The starting design is an 88-residue helical minibinder, modelled against the LexA repressor from Actinomycetes.

Target sequence: MTSPDPNLLPKRTQQVLQALSQAIEATGYPPSLRELGKEVGLRSPSSIKHQLDLLEEAGFITRRSSRPRAIEVVGRAKPEKKTGLVPVPVASSEGGTATSVPLVGKIAAGAPITAEQHVEDVYTLPQELTGRGELFMLQVQGESMVDAAICDGDFVVVRVQPDAEEGQIVAALVDGEATVKVLSRKDGHQWLLPRNENYAPIPGDEATIMGRVVTVMRSL

Starting binder: SREYERFLKFIRTKGLNEFLKELAEKDPSAFIRIIIGVLIMRQLKDDPEKFREERRKYAEEFRRAKENLGLSESAKRVVDEFEGLENQ

Predicted starting complex, target first:
Amino acid sequence: MTSPDPNLLPKRTQQVLQALSQAIEATGYPPSLRELGKEVGLRSPSSIKHQLDLLEEAGFITRRSSRPRAIEVVGRAKPEKKTGLVPVPVASSEGGTATSVPLVGKIAAGAPITAEQHVEDVYTLPQELTGRGELFMLQVQGESMVDAAICDGDFVVVRVQPDAEEGQIVAALVDGEATVKVLSRKDGHQWLLPRNENYAPIPGDEATIMGRVVTVMRSL
Amino acid sequence: SREYERFLKFIRTKGLNEFLKELAEKDPSAFIRIIIGVLIMRQLKDDPEKFREERRKYAEEFRRAKENLGLSESAKRVVDEFEGLENQ
Repeated sequence: MTSPDPNLLPKRTQQVLQALSQAIEATGYPPSLRELGKEVGLRSPSSIKHQLDLLEEAGFITRRSSRPRAIEVVGRAKPEKKTGLVPVPVASSEGGTATSVPLVGKIAAGAPITAEQHVEDVYTLPQELTGRGELFMLQVQGESMVDAAICDGDFVVVRVQPDAEEGQIVAALVDGEATVKVLSRKDGHQWLLPRNENYAPIPGDEATIMGRVVTVMRSL
Repeated sequence: SREYERFLKFIRTKGLNEFLKELAEKDPSAFIRIIIGVLIMRQLKDDPEKFREERRKYAEEFRRAKENLGLSESAKRVVDEFEGLENQ
């Protein structure tokens, strides 16, 4: 397959390709959409996404999922050196937005909740990690999601929504108990799937979706 | 206890699920508070005094939703069912 010719691209699209290539060369990893837009003078995320769509359609980049840091430029040598850790810009306290998120007890069963252990804790979390919306936290008990890297004792942040899409990790109410599982829809039925081969799927047609898991946090 | 078992039956109804979906769309903050209430009361099997206290507290949340959010008639019946749990 012949290499694509960048000179056939619109000038704006050429600018985006050049900025993307230069950023990867300079830092060893692709920039965010915001960083890329700032570099090329495009303020709208949709404008940057459009340019990246054009580049992908023309064969100049590939993208893995919707993550902005998963862009590879086709036909270029990889950066000379990579570490096992990739720096991620963190907003300053002055530029960051915080969200207050209540921790709703240890719901995955086990010990009874005492009066002192009611929903009293509120955590202030960066919106960059949780996203927007109405949020609450649950503490995970058990191993049913370990293959999704959600482990016993972890905290999950849940965005309230009455439904979710196939494959998303959800918090669901089943017979008055909360559980964290993957939503699956097959043959007109809803299922709550573990991510651990030692656990069985739960029928989900009578479950209430509490929301979508957007963040996992673990204290080591 | 009898009152706890009536509560368990209530939370297993399709009506509650439909009410919660409508609530999540109309007032996500109220949705969270009511879900919290269900989860807390679920854990109070062995503490009937605390169970009744939380049930009274969350009955006010159900009532506010009924009065303020323009709920469907089926959702309003769910609120009436929850409030009725106090009567027997």

The binder's third helix lies across the target's strands, meeting hydrophobic side chains such as LexA's Phe136, Val160 and Met210. Its first two helices reach target loops carrying Pro162, Asp175 and Glu206. All structures and outcomes here are computed from models of the interface, not measured. Each candidate changes the binder and is compared with the parent sequence, the best design so far.

What comes of changing Val38 to Ile, where the third helix grazes LexA's Leu173? The calculation strongly favors it, and this becomes the parent sequence. Isoleucine also brushes the target's Gly176, and the binder's Arg42 gains a salt bridge to LexA's Asp175, though Ile36 loses the target's Val119. The extra carbon may improve the fit, but such light contacts hardly explain so large a gain.

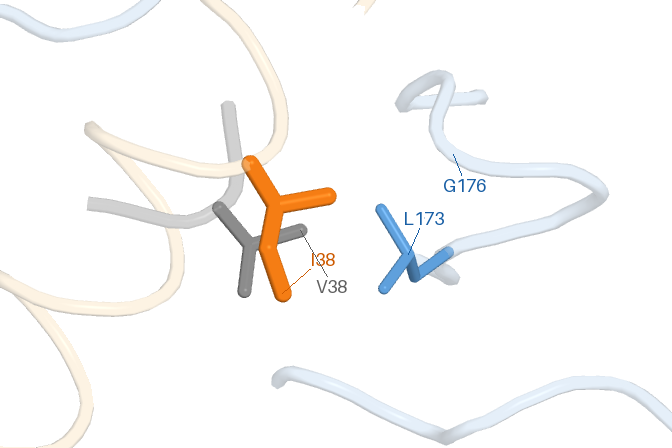
Val38 to Ile beside LexA's Leu173 and Gly176, with the old side chain gray, the new one orange and target residues blue. These views use one predicted model apiece and draw its polar contacts as dashes; the text counts only contacts that most of the models share.

How about Tyr58 to Lys, at a fourth-helix position just touching the target's Ala115? Predicted affinity decreases sharply, and the model cannot place the binder reliably. The old contact is too faint to account for that.

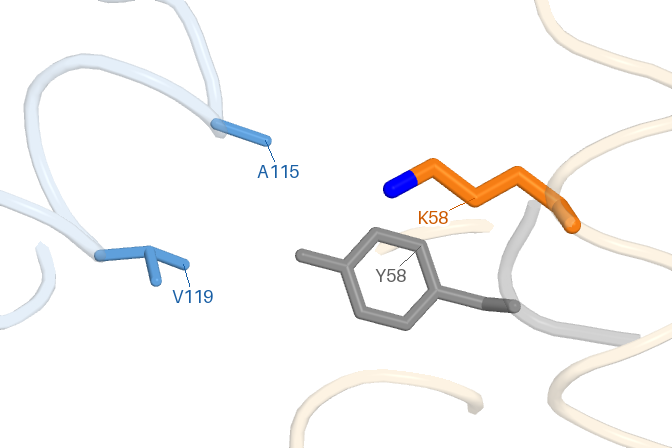
Tyr58 to Lys, laid onto the earlier pose, with LexA's Ala115 and Val119.

Asn17, in the second helix, hydrogen-bonds to LexA's Thr208 and the backbone of its Glu206, so what does Asn17 to Tyr do? It is heavily disfavored by the calculation, leaving the binding position uncertain. A rigid ring may be hard to accommodate against this loop.

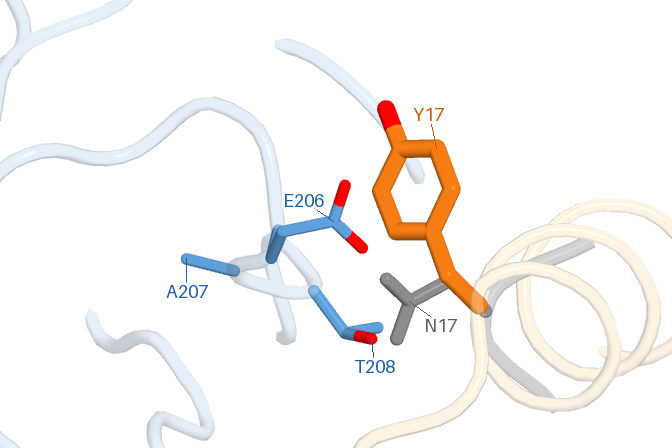
Asn17 to Tyr near the target's Glu206, Ala207 and Thr208.

And Asn17 to Arg, replacing the same hydrogen-bonding residue? This candidate is predicted to bind more tightly and becomes the parent sequence. The hydrogen bonds go, as does the binder's Gln43 contact with LexA's Ile107, but arginine rests against the target's Glu206. A flexible, positive side chain plausibly suits that acidic neighbor, although no salt bridge appears.

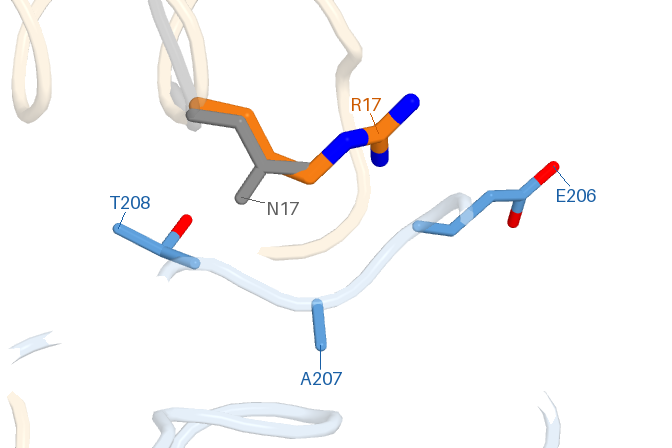
Arg replacing Asn17, with LexA's Glu206, Ala207 and Thr208.

What happens with Arg12 to Asn, where the first helix makes a salt bridge to the target's Asp175? The change is expected to reduce affinity. Asparagine only skims the aspartate, probably lacking both the reach and the charge to pair with it.

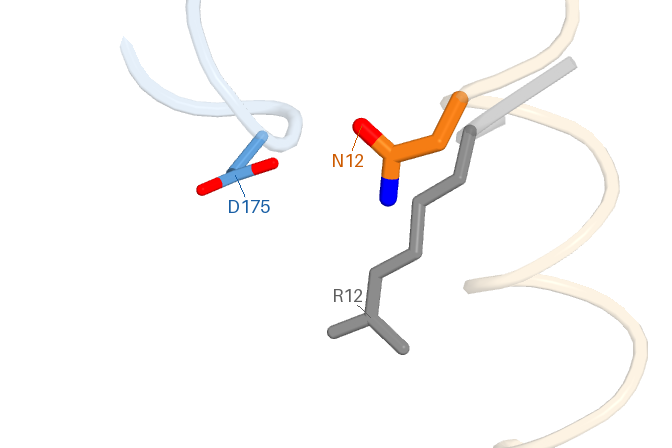
Arg12 to Asn beside LexA's Asp175.

How do Ile36 to Met, Arg42 to Tyr and Tyr58 to Asn fare together? In the parent sequence, Ile36 meets LexA's Val104 and Tyr58 grazes its His118. Arg42 lies along the target's Gly176 and Glu177, forms salt bridges to Asp175 and Glu177, and hydrogen-bonds to the Asp175 backbone.

The combination is predicted to destabilize the complex. Met36 keeps its contact, Asn58 has no lasting partner, and Tyr42 retains packing without the polar bonds. Lost charge pairing is a likely cause, though no change is tested alone.

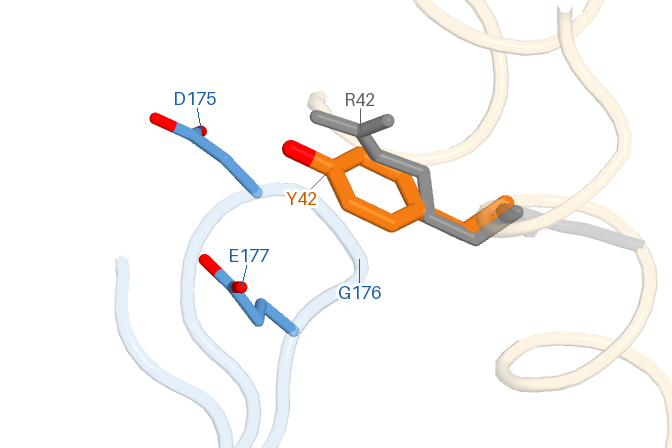
Arg42 to Tyr with the target's Asp175, Gly176 and Glu177.

What about Leu20 to Gln, Ala24 to Ser and Phe31 to Trp? Leu20 sits against LexA's Thr208, Ala24 lightly meets its Val160 and Pro162, and Phe31 covers its Val160 and Met210. Much weaker binding is predicted, with no dependable placement of the binder. Added polarity and a larger ring could each disturb this mostly nonpolar patch.

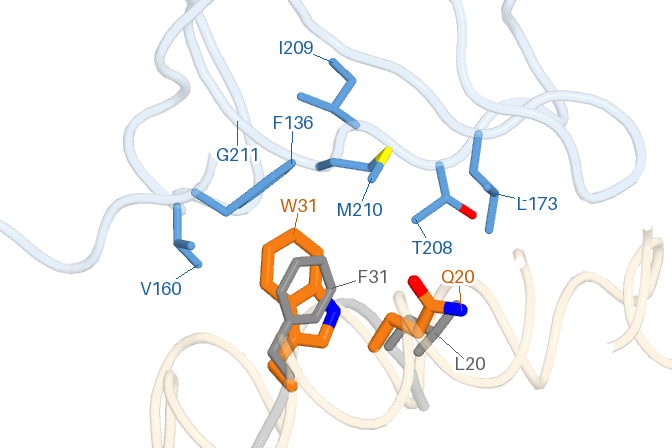
Phe31 to Trp and Leu20 to Gln amid target residues including Val160, Thr208 and Met210.

Gln43, on the third helix, brushes LexA's Ala111, Pro112, Ile113 and Glu177, so how does Gln43 to Asn compare? Predicted affinity decreases. The shorter amide holds no steady contact, suggesting that reach matters. Elsewhere, the binder's Arg17 gains a hydrogen bond to the backbone of LexA's Glu206, and Lys50 pairs with the target's Glu116, but the binder's Glu54 comes near that same negative charge.

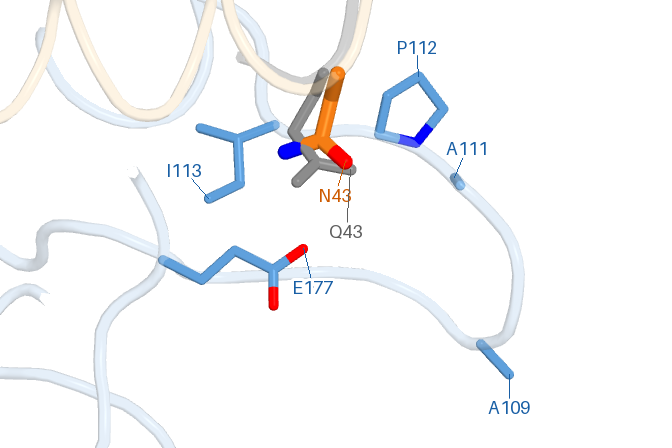
Gln43 to Asn near LexA's Ala111, Pro112, Ile113 and Glu177.

What follows from Ser29 to His, where the serine hydrogen-bonds to the target's Glu134? The calculation strongly disfavors it and finds no convincing arrangement of the pair. The ring may be too bulky for this end of the third helix.

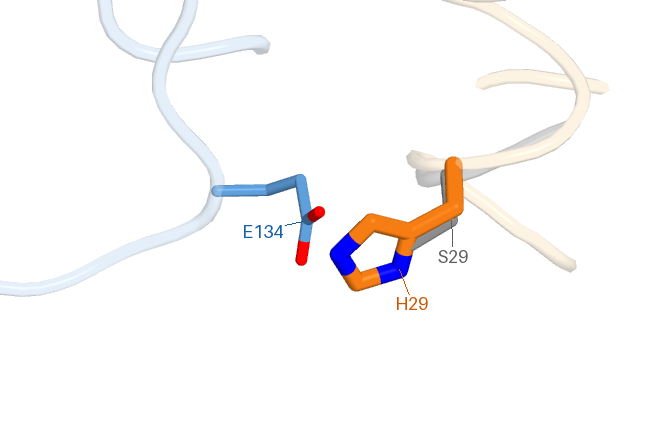
Ser29 to His, laid onto the earlier pose, beside LexA's Glu134.

Next door, what does Pro28 to His do at a residue nestled against LexA's Glu134 and Val160? This candidate is predicted to bind far more weakly. Histidine keeps both partners, but the binder shifts and its Glu25 leaves the target's Pro162. Compact proline probably lets the helix sit closer.

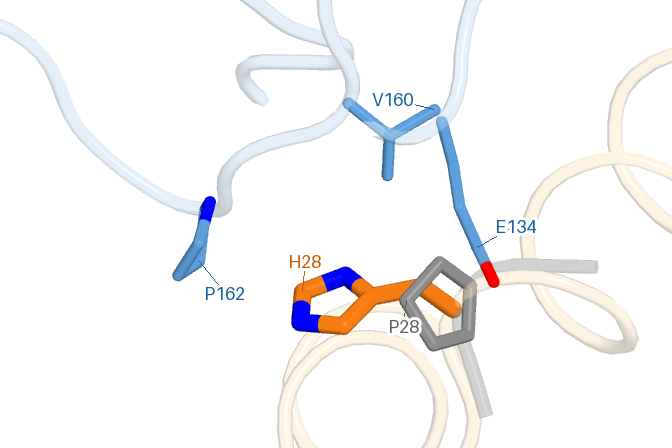
Pro28 to His with the target's Glu134, Val160 and Pro162.

Back at the salt bridge to LexA's Asp175, what is the effect of Arg12 to Lys? It is expected to reduce affinity. Lysine touches the aspartate, as the binder's Ile11 now does more firmly, but neither Lys12 nor Arg42 forms a salt bridge to it. Charge alone seems insufficient, perhaps because arginine's broad, flat tip pairs more readily with a carboxylate.

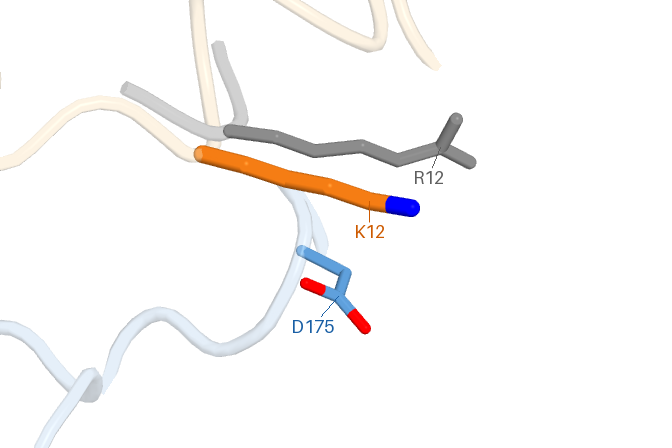
Lys replacing Arg12 next to LexA's Asp175.

What results from Arg42 to Asn, Gln43 to Ile and Tyr58 to Arg? Arg42 pairs with LexA's Asp175 and Glu177, while Gln43 grazes the target's Ala111 to Ile113 stretch and Tyr58 its His118. Predicted affinity falls steeply. The binder moves, Asn42 holds only LexA's Gly176, through packing and a backbone hydrogen bond, and the other new residues find no stable partner. The missing salt bridges may contribute, but the effects cannot be separated.

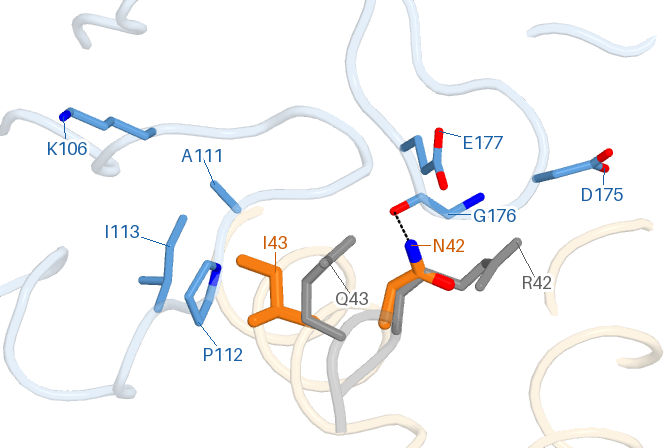
Arg42 to Asn and Gln43 to Ile, with target residues including Ile113, Asp175, Gly176 and Glu177.

How does Leu20 to Ala play out, where the second helix leans on LexA's Thr208? It is predicted to destabilize the complex greatly. Alanine scarcely reaches the threonine, so leucine's bulk probably fills space that matters.

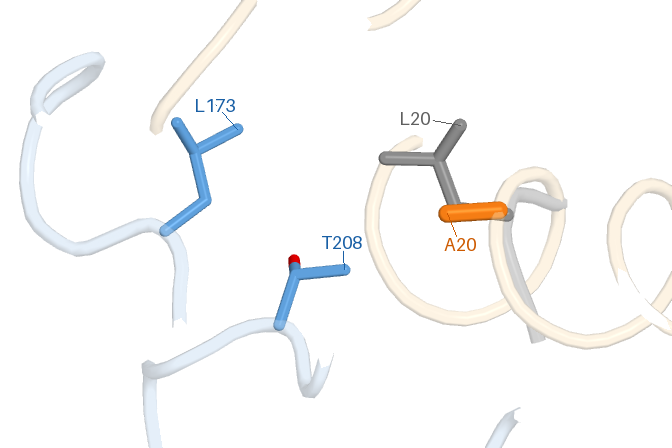
Leu20 to Ala with the target's Leu173 and Thr208.

And Ile11 to Leu, at a first-helix residue skimming LexA's Asp175 and Gly176? Predicted affinity is essentially unchanged, and the parent sequence stays. Leucine makes the same light contacts, so branching seems unimportant here. The binder's Arg42 loses its salt bridge to Asp175 without evident cost.

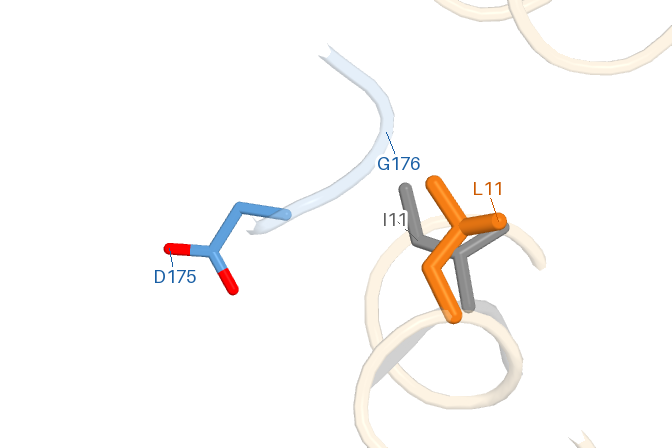
Ile11 to Leu beside LexA's Asp175 and Gly176.

What do Ile36 to Ala, Leu39 to Met and Val78 to Ala do together? Ile36 contacts LexA's Val104, Leu39 lies on its Glu177 and Ala178, and Val78, in the fifth helix, has no regular target contact. The set is expected to enhance affinity and becomes the parent sequence.

Met39 spans the target's Val104, Leu173 and Ala178, while Ala36 only grazes Val104 and Ala78 stays uninvolved. The binder's Ile35 gains LexA's Phe136 and Ile11 settles against Asp175, though Ser29 loses its hydrogen bond. Flexible methionine may exploit room left by alanine, but no single change can be credited.

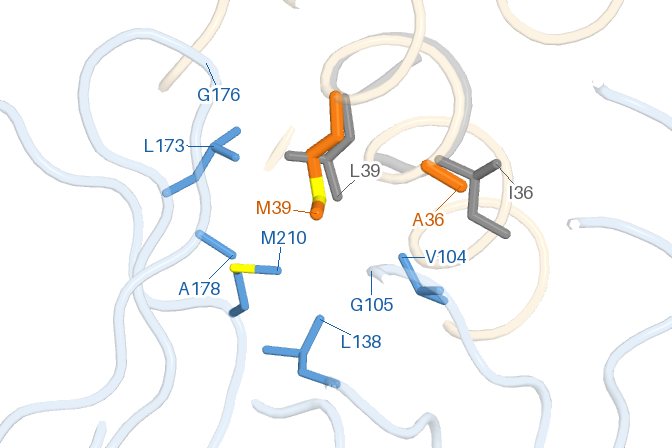
Leu39 to Met and Ile36 to Ala, with target residues including Val104, Leu173 and Ala178.

What of Glu86 to Asp, at a fifth-helix position with no steady target partner? The calculation rates it about equal, so the parent sequence is kept. Aspartate likewise stays out of contact and preserves the charge.

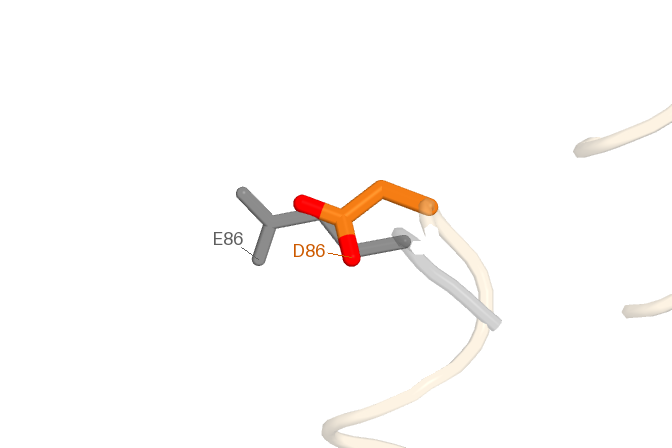
Glu86 to Asp, with no target residue close enough to draw.

How do Lys21 to Leu, Phe31 to Leu and Ile32 to Arg compare? Lys21 rests on LexA's Pro162, Phe31 on its Val160 and Met210, and Ile32 on its Glu134, Phe136 and Val160. This candidate is predicted to bind much more weakly.

Arg32 forms a salt bridge with the target's Glu134, but the binder shifts. Leu21 only brushes LexA, Leu31 loses Met210, and the binder's Ile35 and Met39 give up hydrophobic contacts. The new interactions apparently cannot make up for that packing, though the individual contributions are unknown.

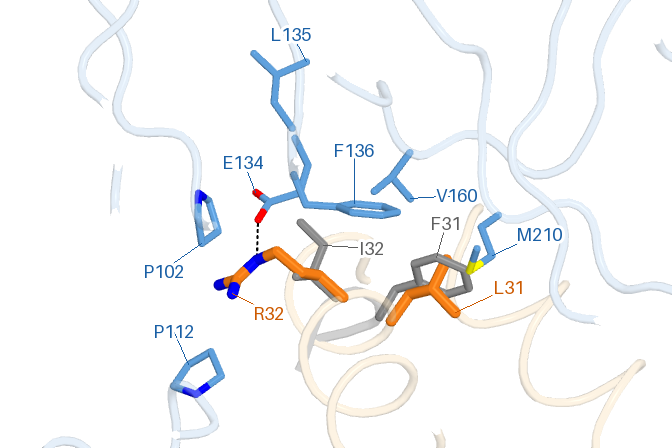
Ile32 to Arg and Phe31 to Leu among LexA residues including Glu134, Phe136, Val160 and Met210.

What does Lys21 to Arg do on its own, against the target's Pro162? Predicted affinity holds about level, and the change is not adopted. Arginine touches the proline more lightly, suggesting that either long, positive side chain serves.

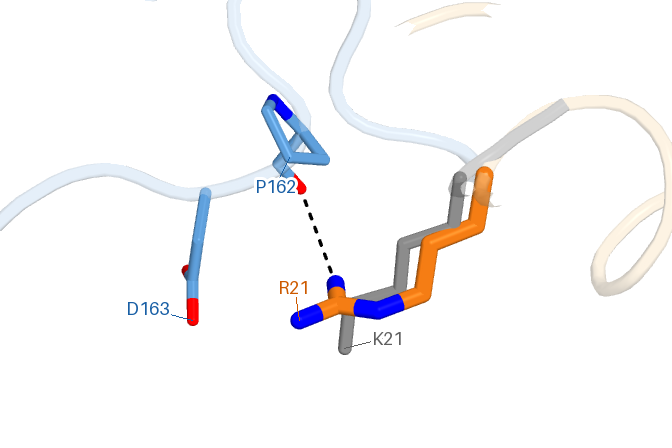
Lys21 to Arg near LexA's Pro162 and Asp163.

The best design carries Val38 to Ile, Asn17 to Arg, Ile36 to Ala, Leu39 to Met and Val78 to Ala. Its interface is confidently modelled, and it is predicted to bind far more tightly than the starting design.

Final binder: SREYERFLKFIRTKGLREFLKELAEKDPSAFIRIIAGIMIMRQLKDDPEKFREERRKYAEEFRRAKENLGLSESAKRAVDEFEGLENQ

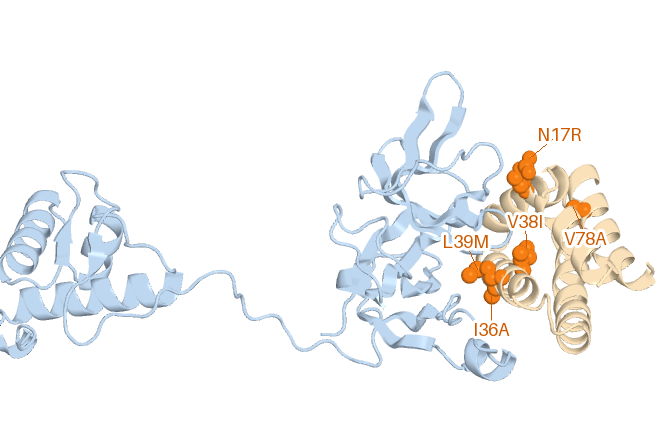
The final complex, with LexA pale blue, the binder pale orange and side chains that differ from the start as orange spheres.

For this target, the predictions favor a closely fitted hydrophobic center. The binder's Phe31, Ile32 and Ile35 cover LexA's Phe136, Val160 and Met210, and Leu20 supplies bulk against its Thr208. Isoleucine is preferred to valine at binder position 38, and Met39 with Ala36 is favored as part of a combined change.

Around that center, the predictions favor arginines facing acidic residues: Arg12 at LexA's Asp175, Arg17 at its Glu206 and, on evidence from combined changes only, Arg42 at its Asp175 and Glu177. Binder positions 11, 21 and 86 tolerate the conservative swaps tried. The calculations argue against aromatic rings at 17, 28 and 29, against shortening Leu20 or Gln43, and against replacing Tyr58 with lysine, however slight its contact looks.